Scientist: One target tyrosine does double duty at this site, touching a binder leucine while hydrogen-bonding to the binder's backbone. It belongs to molybdopterin-guanine dinucleotide biosynthesis protein B from Bacillaceae.

The target sequence is: MKVIQVVGFKNSGKTTVSSNVITYAASKGIKTGSVKHHSHGAPDVVPGTDSDRHLKAGATLAGVEGGGIFNVSLQLEDYDFDDILRIYELIKVEVLVVEGYKEKNYPKIVCIGNQKDFSLLDSLENVQAVFLHSHLSLPPDYHLPAFTAERLDAFEQWIDSFINL

The starting minibinder, 75 residues long, is: SWLELDEIIPFPSKEERREFKDRLEELKKEVKNKSMQEILELLQLIVDLVEGDDDDDDDDGDKKIQLTIYLKAKS

Predicted structure:
């Protein structure tokens, strides 16, 4: 299983870039999964709803079913991220896209939404590519592949090369 | 903080479901973390639910449950 992270600051385009990677890999018949790390607040899909209220009230597990989707919320004392990866291996996922979790040391695409976001390239390890807002240019002292929304064809070729390595 | 596990569980054939169950049982024996065992038991229940719908099954067609797991760490 290949793991690729998509990281960046708030509103840097992480979700759009993650979705593009997933969509491309799936279009090639590659079994693809995703993990999202929410460092602040609840996920958008887990509303401040009955499931969250049930967990706050002391429930270990809360389930919500609707619209052909089954959502389960668990409150755990701990979990090992490596064991989570083994779950994706169990279901034979070939490519796992991890949105966020900047502190993890998997190969990553760094999303740059504004000029100040370039500081991530100085602090993060294992950066494989940069996805830029269209008005930005990668400073020449960074020796990294750089992509924009106008160059999705080039980005898809890079994804294909990364997946097939 | 929260961790969101996004997954679609396609079980396209009885053979693939059987292989998944065998691997799940092996993983339950290897994982020592109690919280992770709870997740693996949940996956077992979901697989059993899908199989229960196949009682008169002449069709190896795709069965899909879109499963999303939200993990909240106590902190």
């Amino acid at each position: 299983m290949k793991v690729i992270q998509v990281v960046g600051f708030k509103n840097s385009g992480k979700t759009t870039v993650s979705s593009n990677v997933i969509t491309y890999a799936a279009s090639k018949g590659i079994k693809t999964g995703s993990v999202k790390h929410h460092s602040h607040g609840a996920p958008d899909v887990v509303p401040g709803t009955d499931s969250d209220r049930h967990l706050k009230a002391g429930a270990t597990l809360a389930g919500v079913e609707g619209g052909g989707i089954f959502n389960v919320s668990l409150q755990l004392e701990d979990y090992d991220f490596d064991d989570i990866l083994r779950i994706y291996e169990l279901i034979k996922v070939e490519v796992l896209v991890v949105e966020g979790y900047k502190e993890k040391n998997y190969p990553k695409i760094v999303c740059i939404g504004n000029q100040k976001d370039f500081s991530l390239l100085d602090s993060l390890e294992n950066v494989q590519a940069v996805f830029l807002h269209s008005h930005l240019s990668l400073p020449p002292d960074y020796h990294l592949p750089a992509f924009t929304a106008e160059r999705l064809d080039a980005f898809e070729q890079w994804i294909d090369s990364f997946i097939n390595l | 903080s929260w961790l969101e596990l996004d997954e679609i569980i396609p079980f396209p054939s009885k053979e693939e479901r059987r292989e998944f169950k065998d691997r799940l049982e092996e993983l339950k024996k290897e994982v020592k973390n109690k919280s992770m065992q709870e997740i693996l038991e949940l996956l077992q229940l979901i697989v059993d639910l899908v199989e229960g719908d196949d009682d008169d099954d002449d069709d190896d067609g795709d069965k899909k449950i879109q499963l999303t797991i939200y993990l909240k760490a106590k902190s």

How do they fit together?

Colleague: The structures, and every verdict on whether binding improves, worsens or holds, are computed rather than measured. That tyrosine is target Tyr88. The binder's first strand pairs with target Ser34 to His38, and its second with target Phe70 to Leu76. Its two helices cover a hydrophobic surface that includes target Ile87, Leu90 and Ile91. Each step is compared with the baseline, the best design so far.

Scientist: What does E4P do in the first strand?

Colleague: It ranks lower and is dropped. Binder Glu4 pairs backbones with target Lys36 and hydrogen-bonds to target His38. The variant has no reliable pose, but proline lacks a backbone NH and probably disturbs the pairing.

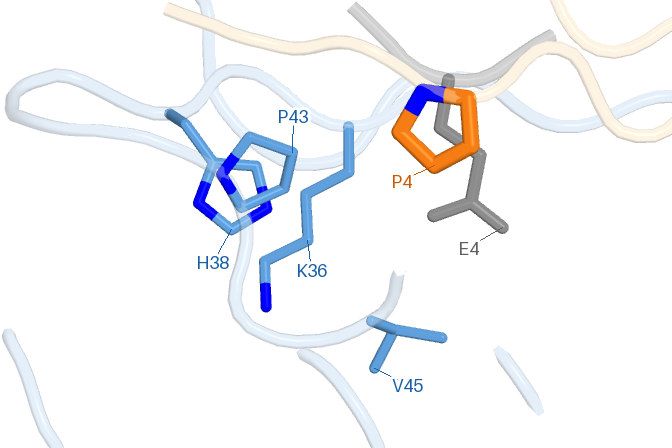
E4P near target Lys36, His38, Pro43 and Val45, with the old side chain gray, the new one orange and target residues blue. The close-ups each come from a single predicted structure, whose polar contacts are dashed; the text counts only contacts that most of the models share.

Scientist: And E4K at the same position?

Colleague: That is also expected to hurt, so binder Glu4 stays. The complex becomes uncertain, although lysine can pair backbones. Both replacements remove the carboxylate, suggesting that the bond to target His38 matters, and lysine may also repel target Lys36.

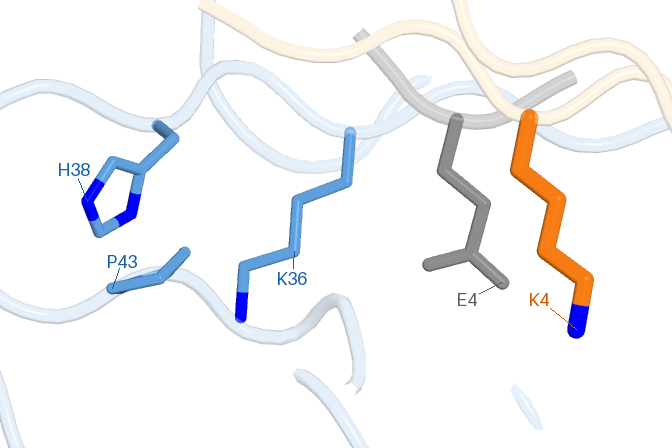
E4K beside target Lys36, His38 and Pro43.

Scientist: What about K34P, at the start of the second helix?

Colleague: Predicted affinity increases, making this the baseline. Neither residue steadily touches the target. Elsewhere, contacts shift both ways: binder Leu67 meets target Val72, for example, while binder Met36 leaves target Ile87. Proline often suits a helix's beginning and may stiffen this one.

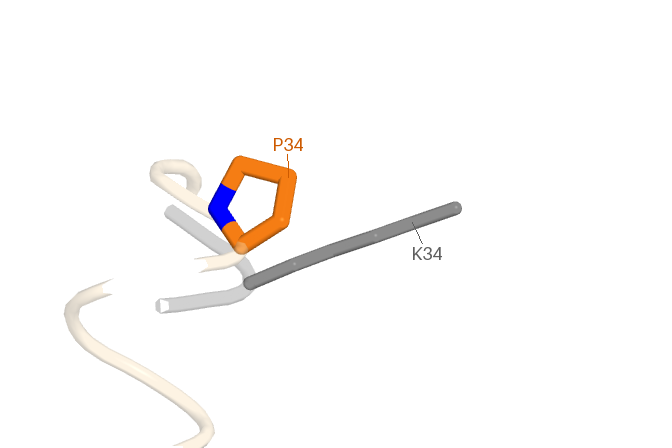
K34P, with no target residue close enough to draw.

Scientist: How does K72E fare in the second strand?

Colleague: It is expected to be a much weaker binder and is discarded. Binder Lys72 pairs backbones with target Leu76, whereas the variant cannot be placed reliably. Glutamate could make that same bond, so repulsion from nearby target Glu77 is a plausible cause.

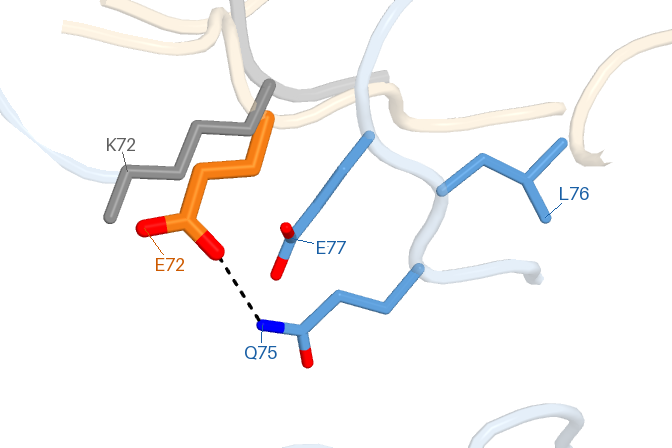
K72E beside target Gln75, Leu76 and Glu77.

Scientist: What happens with D53Q in the second helix?

Colleague: It ranks about level, so the baseline stands. Neither side chain has a lasting target contact. Changes elsewhere may offset one another, as when binder Leu5 gains target Val35 but loses target Tyr88.

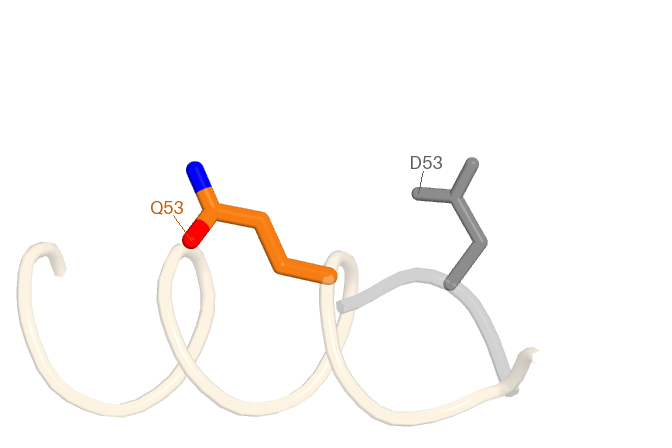
D53Q, with the old binder laid onto the new pose and no target residue near enough to draw.

Scientist: And M36T, early in that helix?

Colleague: It outperforms the baseline in silico and is kept. Binder Met36 lies against target Tyr79, Asp83 and Ile84. Threonine touches only the aspartate, but adds a hydrogen bond to it. A small hydroxyl-bearing residue seems to suit this acidic edge better than a long hydrophobic one.

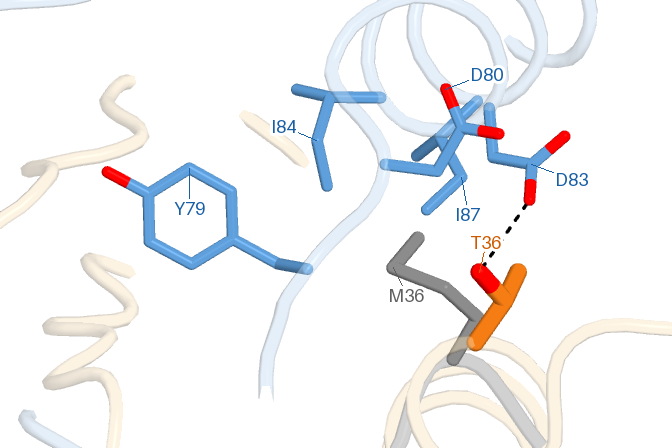
M36T among target Tyr79, Asp80, Asp83, Ile84 and Ile87.

Scientist: What does Q66P do in the second strand?

Colleague: Predicted affinity decreases sharply, and the mutation is dropped. Binder Gln66 pairs backbones with target Phe70, and the variant has no dependable pose. As at binder position 4, proline probably interrupts the shared sheet.

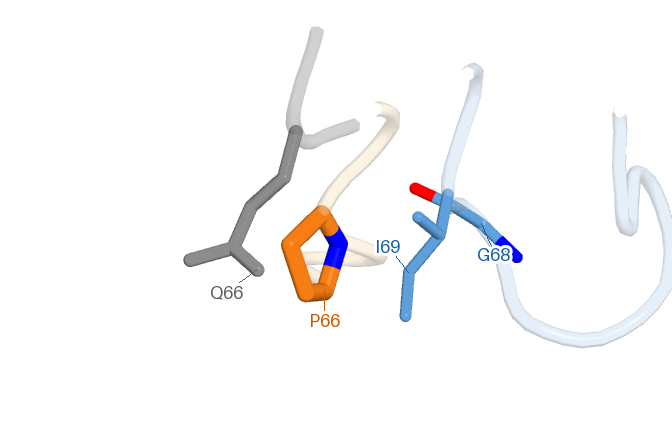
Q66P laid onto the earlier design's pose, near target Gly68 and Ile69.

Scientist: How does D53Q fare on the baseline that carries M36T?

Colleague: This time it ranks higher and is carried forward. Neither residue holds a target contact, so the interface doesn't explain the gain. The mutation's effect may depend on its background.

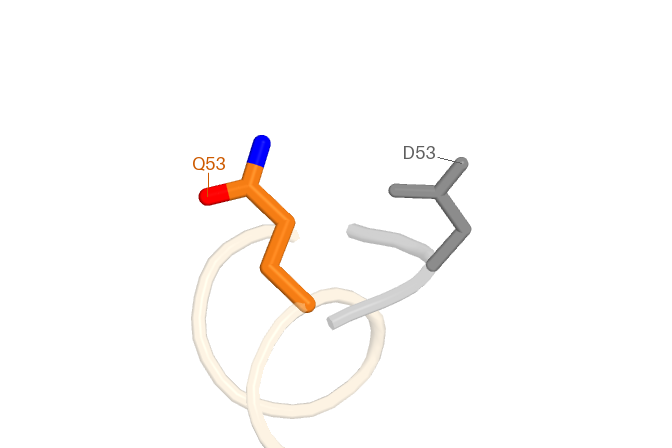
D53Q, with the old binder superimposed on the new pose and no target residue within drawing range.

Scientist: What about K29N+T68I+S75N, in the first helix, second strand and tail?

Colleague: The combination ranks far lower and is set aside. Binder Thr68 pairs backbones with target Val72 and Leu74, while binder Lys29 and Ser75 have no regular partners. The variant's placement is uncertain, and this step cannot single out a cause.

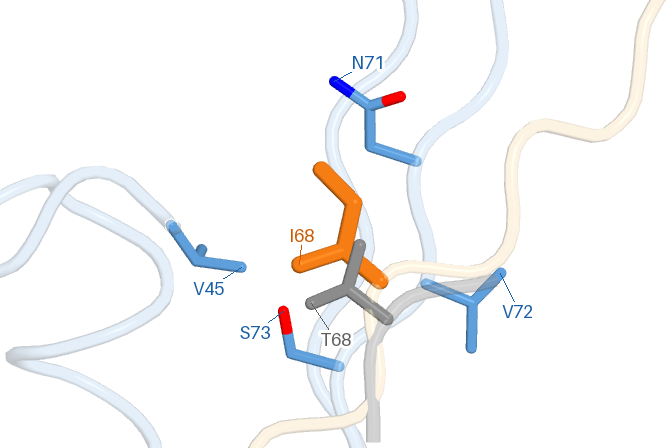
T68I near target Val45, Asn71, Val72 and Ser73.

Scientist: And K74L in the tail?

Colleague: It underperforms in silico, so the lysine stays. Binder Lys74 rests against target Asp78. Leucine instead touches target Gln75, Leu76 and Glu77, with a backbone bond to that Leu76. The added contacts may not make up for removing a positive charge beside an acidic loop.

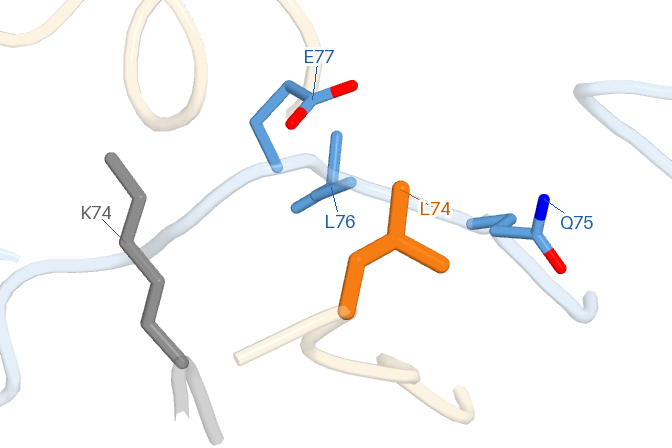
K74L by target Gln75, Leu76 and Glu77, with the old binder laid onto the new pose.

Scientist: What comes of E16S+F20D+K63A?

Colleague: It is expected to hurt greatly and is not kept. In the first helix, binder Phe20 covers target Leu90 and Ile91, and binder Glu16 grazes target Lys92. Binder Lys63, in the second strand, has no stable contact. No trustworthy pose emerges. Placing aspartate on a hydrophobic patch is the likeliest problem, though that mutation isn't isolated.

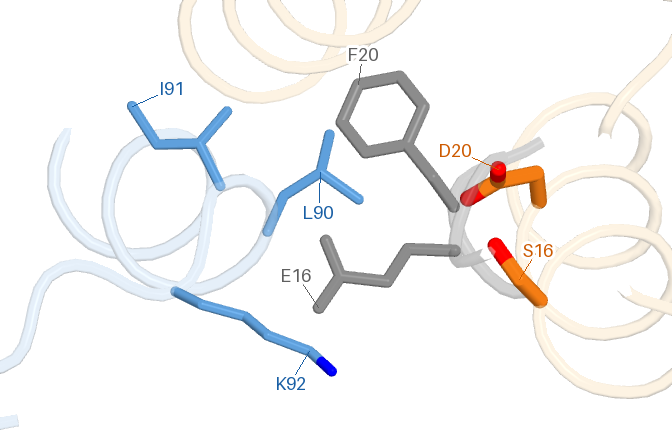
F20D and E16S laid onto the earlier design's pose, near target Leu90, Ile91 and Lys92.

Scientist: How about L3Y+D6N+Q66W, across both strands?

Colleague: It ranks far below the baseline, which stands. Binder Leu3 nestles among target Val35, His37, Tyr79, Phe81 and Tyr101. Binder Asp6 bonds through its backbone to target Ser34 and Tyr88, as binder Gln66 does to target Phe70 and Val72. The variant's pose is unresolved. Tyrosine might crowd the pocket, but any of the three could contribute.

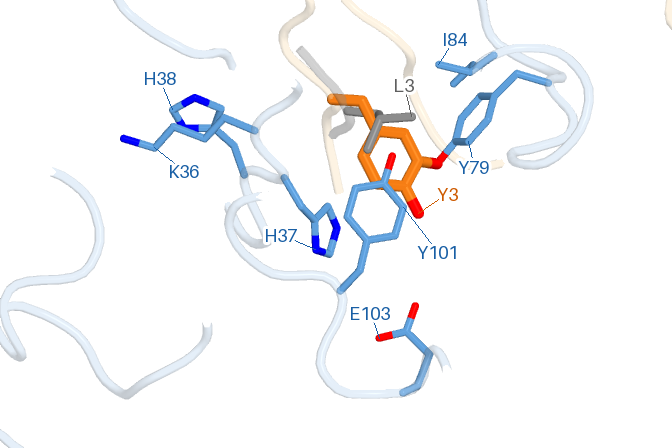
L3Y among target residues including His37, Tyr79, Ile84 and Tyr101.

Scientist: What does S35D do near the start of the second helix?

Colleague: Predicted affinity decreases steeply, so serine is retained. Both residues touch target Leu76 and hydrogen-bond to the backbone of target Glu77 and Asp78, and the new aspartate also presses against the latter. Since the bonds survive, the likely penalty is negative charge beside two acidic residues.

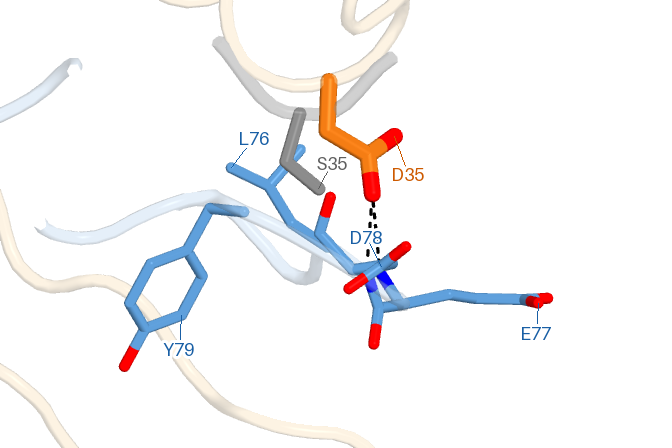
S35D beside target Leu76, Glu77, Asp78 and Tyr79.

Scientist: And I46V, further along that helix?

Colleague: This is expected to be a weaker binder, and it is dropped. Binder Ile46 just brushes target Val72, while the shorter valine makes no consistent contact. Binder Val31 also loses target Asp83. Such small losses offer only a tentative explanation.

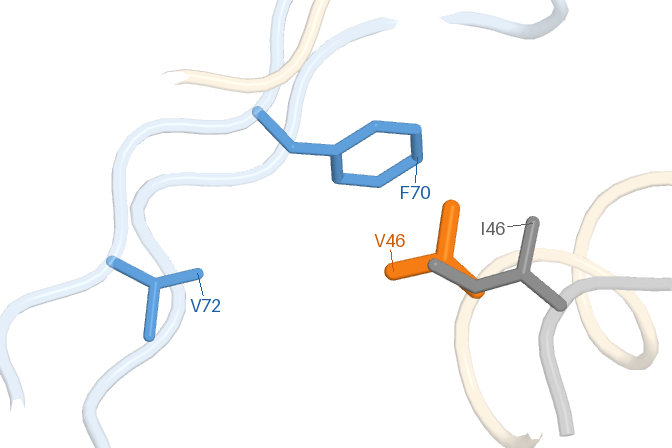
I46V near target Phe70 and Val72.

Scientist: What about L3M+E7M+T68I in the strands?

Colleague: Together they outperform the baseline in silico and replace it. Binder Met3 occupies the leucine's pocket, trading target His37 for Ile84. Binder Glu7 hardly reaches target Thr32, whereas Met7 lies against target Ile87, Tyr88 and Ile91. At binder position 68, backbone pairing shifts from target Val72 and Leu74 to Phe70 and Val72. Binder Glu38 also gains a salt bridge to target Arg53.

Better hydrophobic coverage is a reasonable explanation, though no single mutation earns the credit. T68I, part of an earlier losing combination, is at least tolerated here.

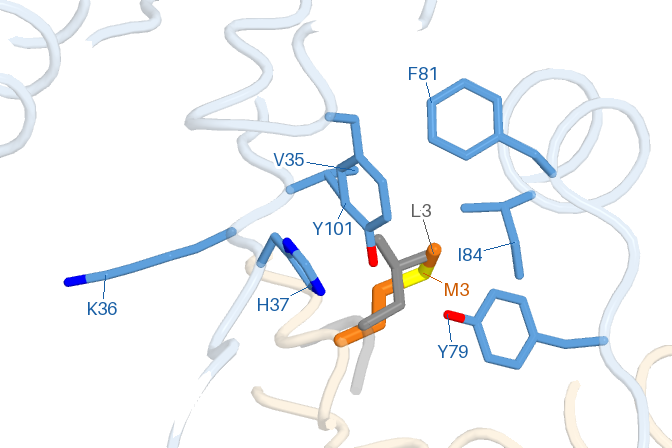
L3M among target residues including Val35, Tyr79, Phe81, Ile84 and Tyr101.

Scientist: How does P10D fare in the first strand?

Colleague: It is expected to help and joins the baseline. Both residues only skim target Lys31, so contacts leave the gain unexplained. Attraction to that lysine or a freer backbone could contribute.

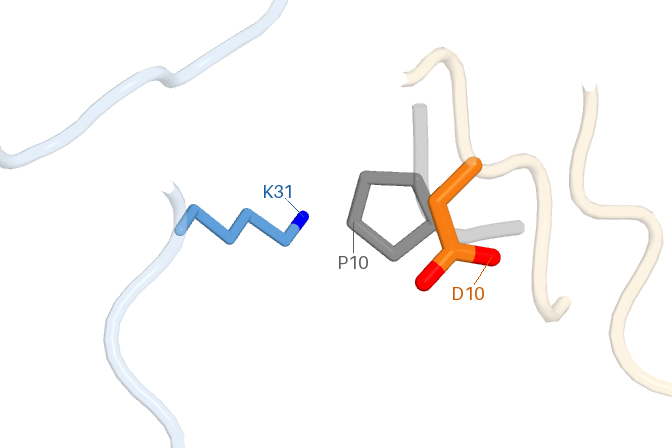
P10D near target Lys31.

Scientist: And I46V+L71V+S75N?

Colleague: Predicted affinity is essentially unchanged, so the baseline stays. Binder position 46 loses its contact with target Leu61. In the second strand, binder Leu71 touches target Leu76, Tyr79 and Ile84, but valine keeps only the first. Binder position 75 remains unengaged. The contacts don't clarify why these losses are tolerated when I46V alone ranks lower on an earlier baseline, although binder Leu49 newly meets target Phe70.

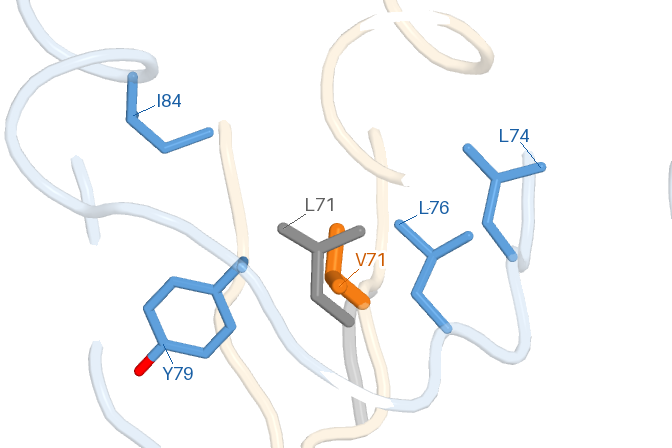
L71V among target Leu74, Leu76, Tyr79 and Ile84.

Scientist: What does V50A do in the second helix?

Colleague: It ranks about the same and is not adopted. Neither residue steadily engages the target, and binder Tyr70 loses its contact with target Ser73 at no apparent cost.

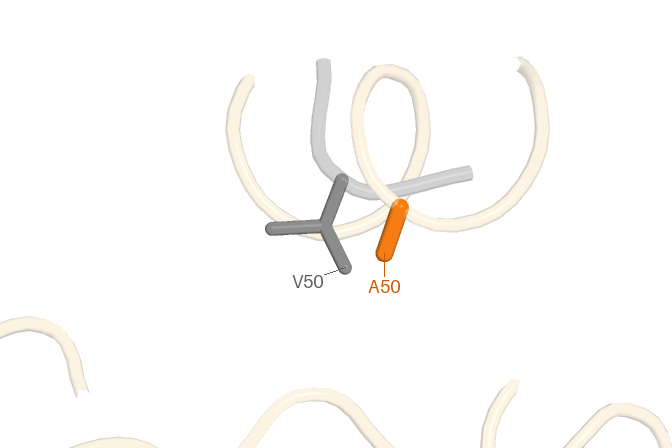
V50A, with the old binder laid onto the new pose and no target residue close enough to show.

Scientist: Which design is best overall?

Colleague: The one carrying L3M+E7M+P10D+K34P+M36T+D53Q+T68I. It ranks far higher than the start, and its interface is predicted with confidence.

Its sequence is: SWMELDMIIDFPSKEERREFKDRLEELKKEVKNPSTQEILELLQLIVDLVEGQDDDDDDDGDKKIQLIIYLKAKS

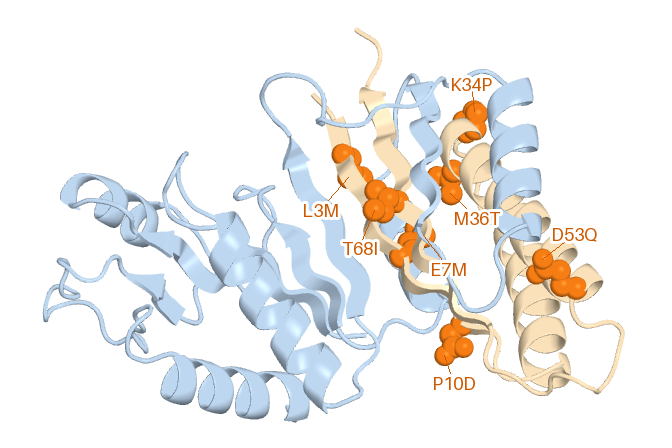
The whole final complex, with the target pale blue, the binder pale orange and side chains that differ from the start as orange spheres.

Scientist: So what does this target want from a binder?

Colleague: The predictions favor two paired strands, held through the backbone at binder positions 2, 4 and 6, and at 66, 68, 70 and 72. They favor glutamate at binder position 4, beside target His38, and flexible hydrophobic side chains at binder positions 3 and 7, facing target Tyr79 and Tyr88 respectively, though those methionines are supported only in combination. Binder Phe20, Leu24, Leu27, Ile39 and Leu40 supply hydrophobic cover for target Ile87 and Leu90. Along the acidic stretch from target Glu77 to Asp83, the preference is for small hydroxyl residues at binder positions 35 and 36 and lysines at 72 and 74.

Proline suits binder position 34, where a helix begins. The predictions disfavor proline within the paired segments, added negative charge near the acidic loop and, less certainly, charge at binder position 20 or a bulky aromatic at binder position 3.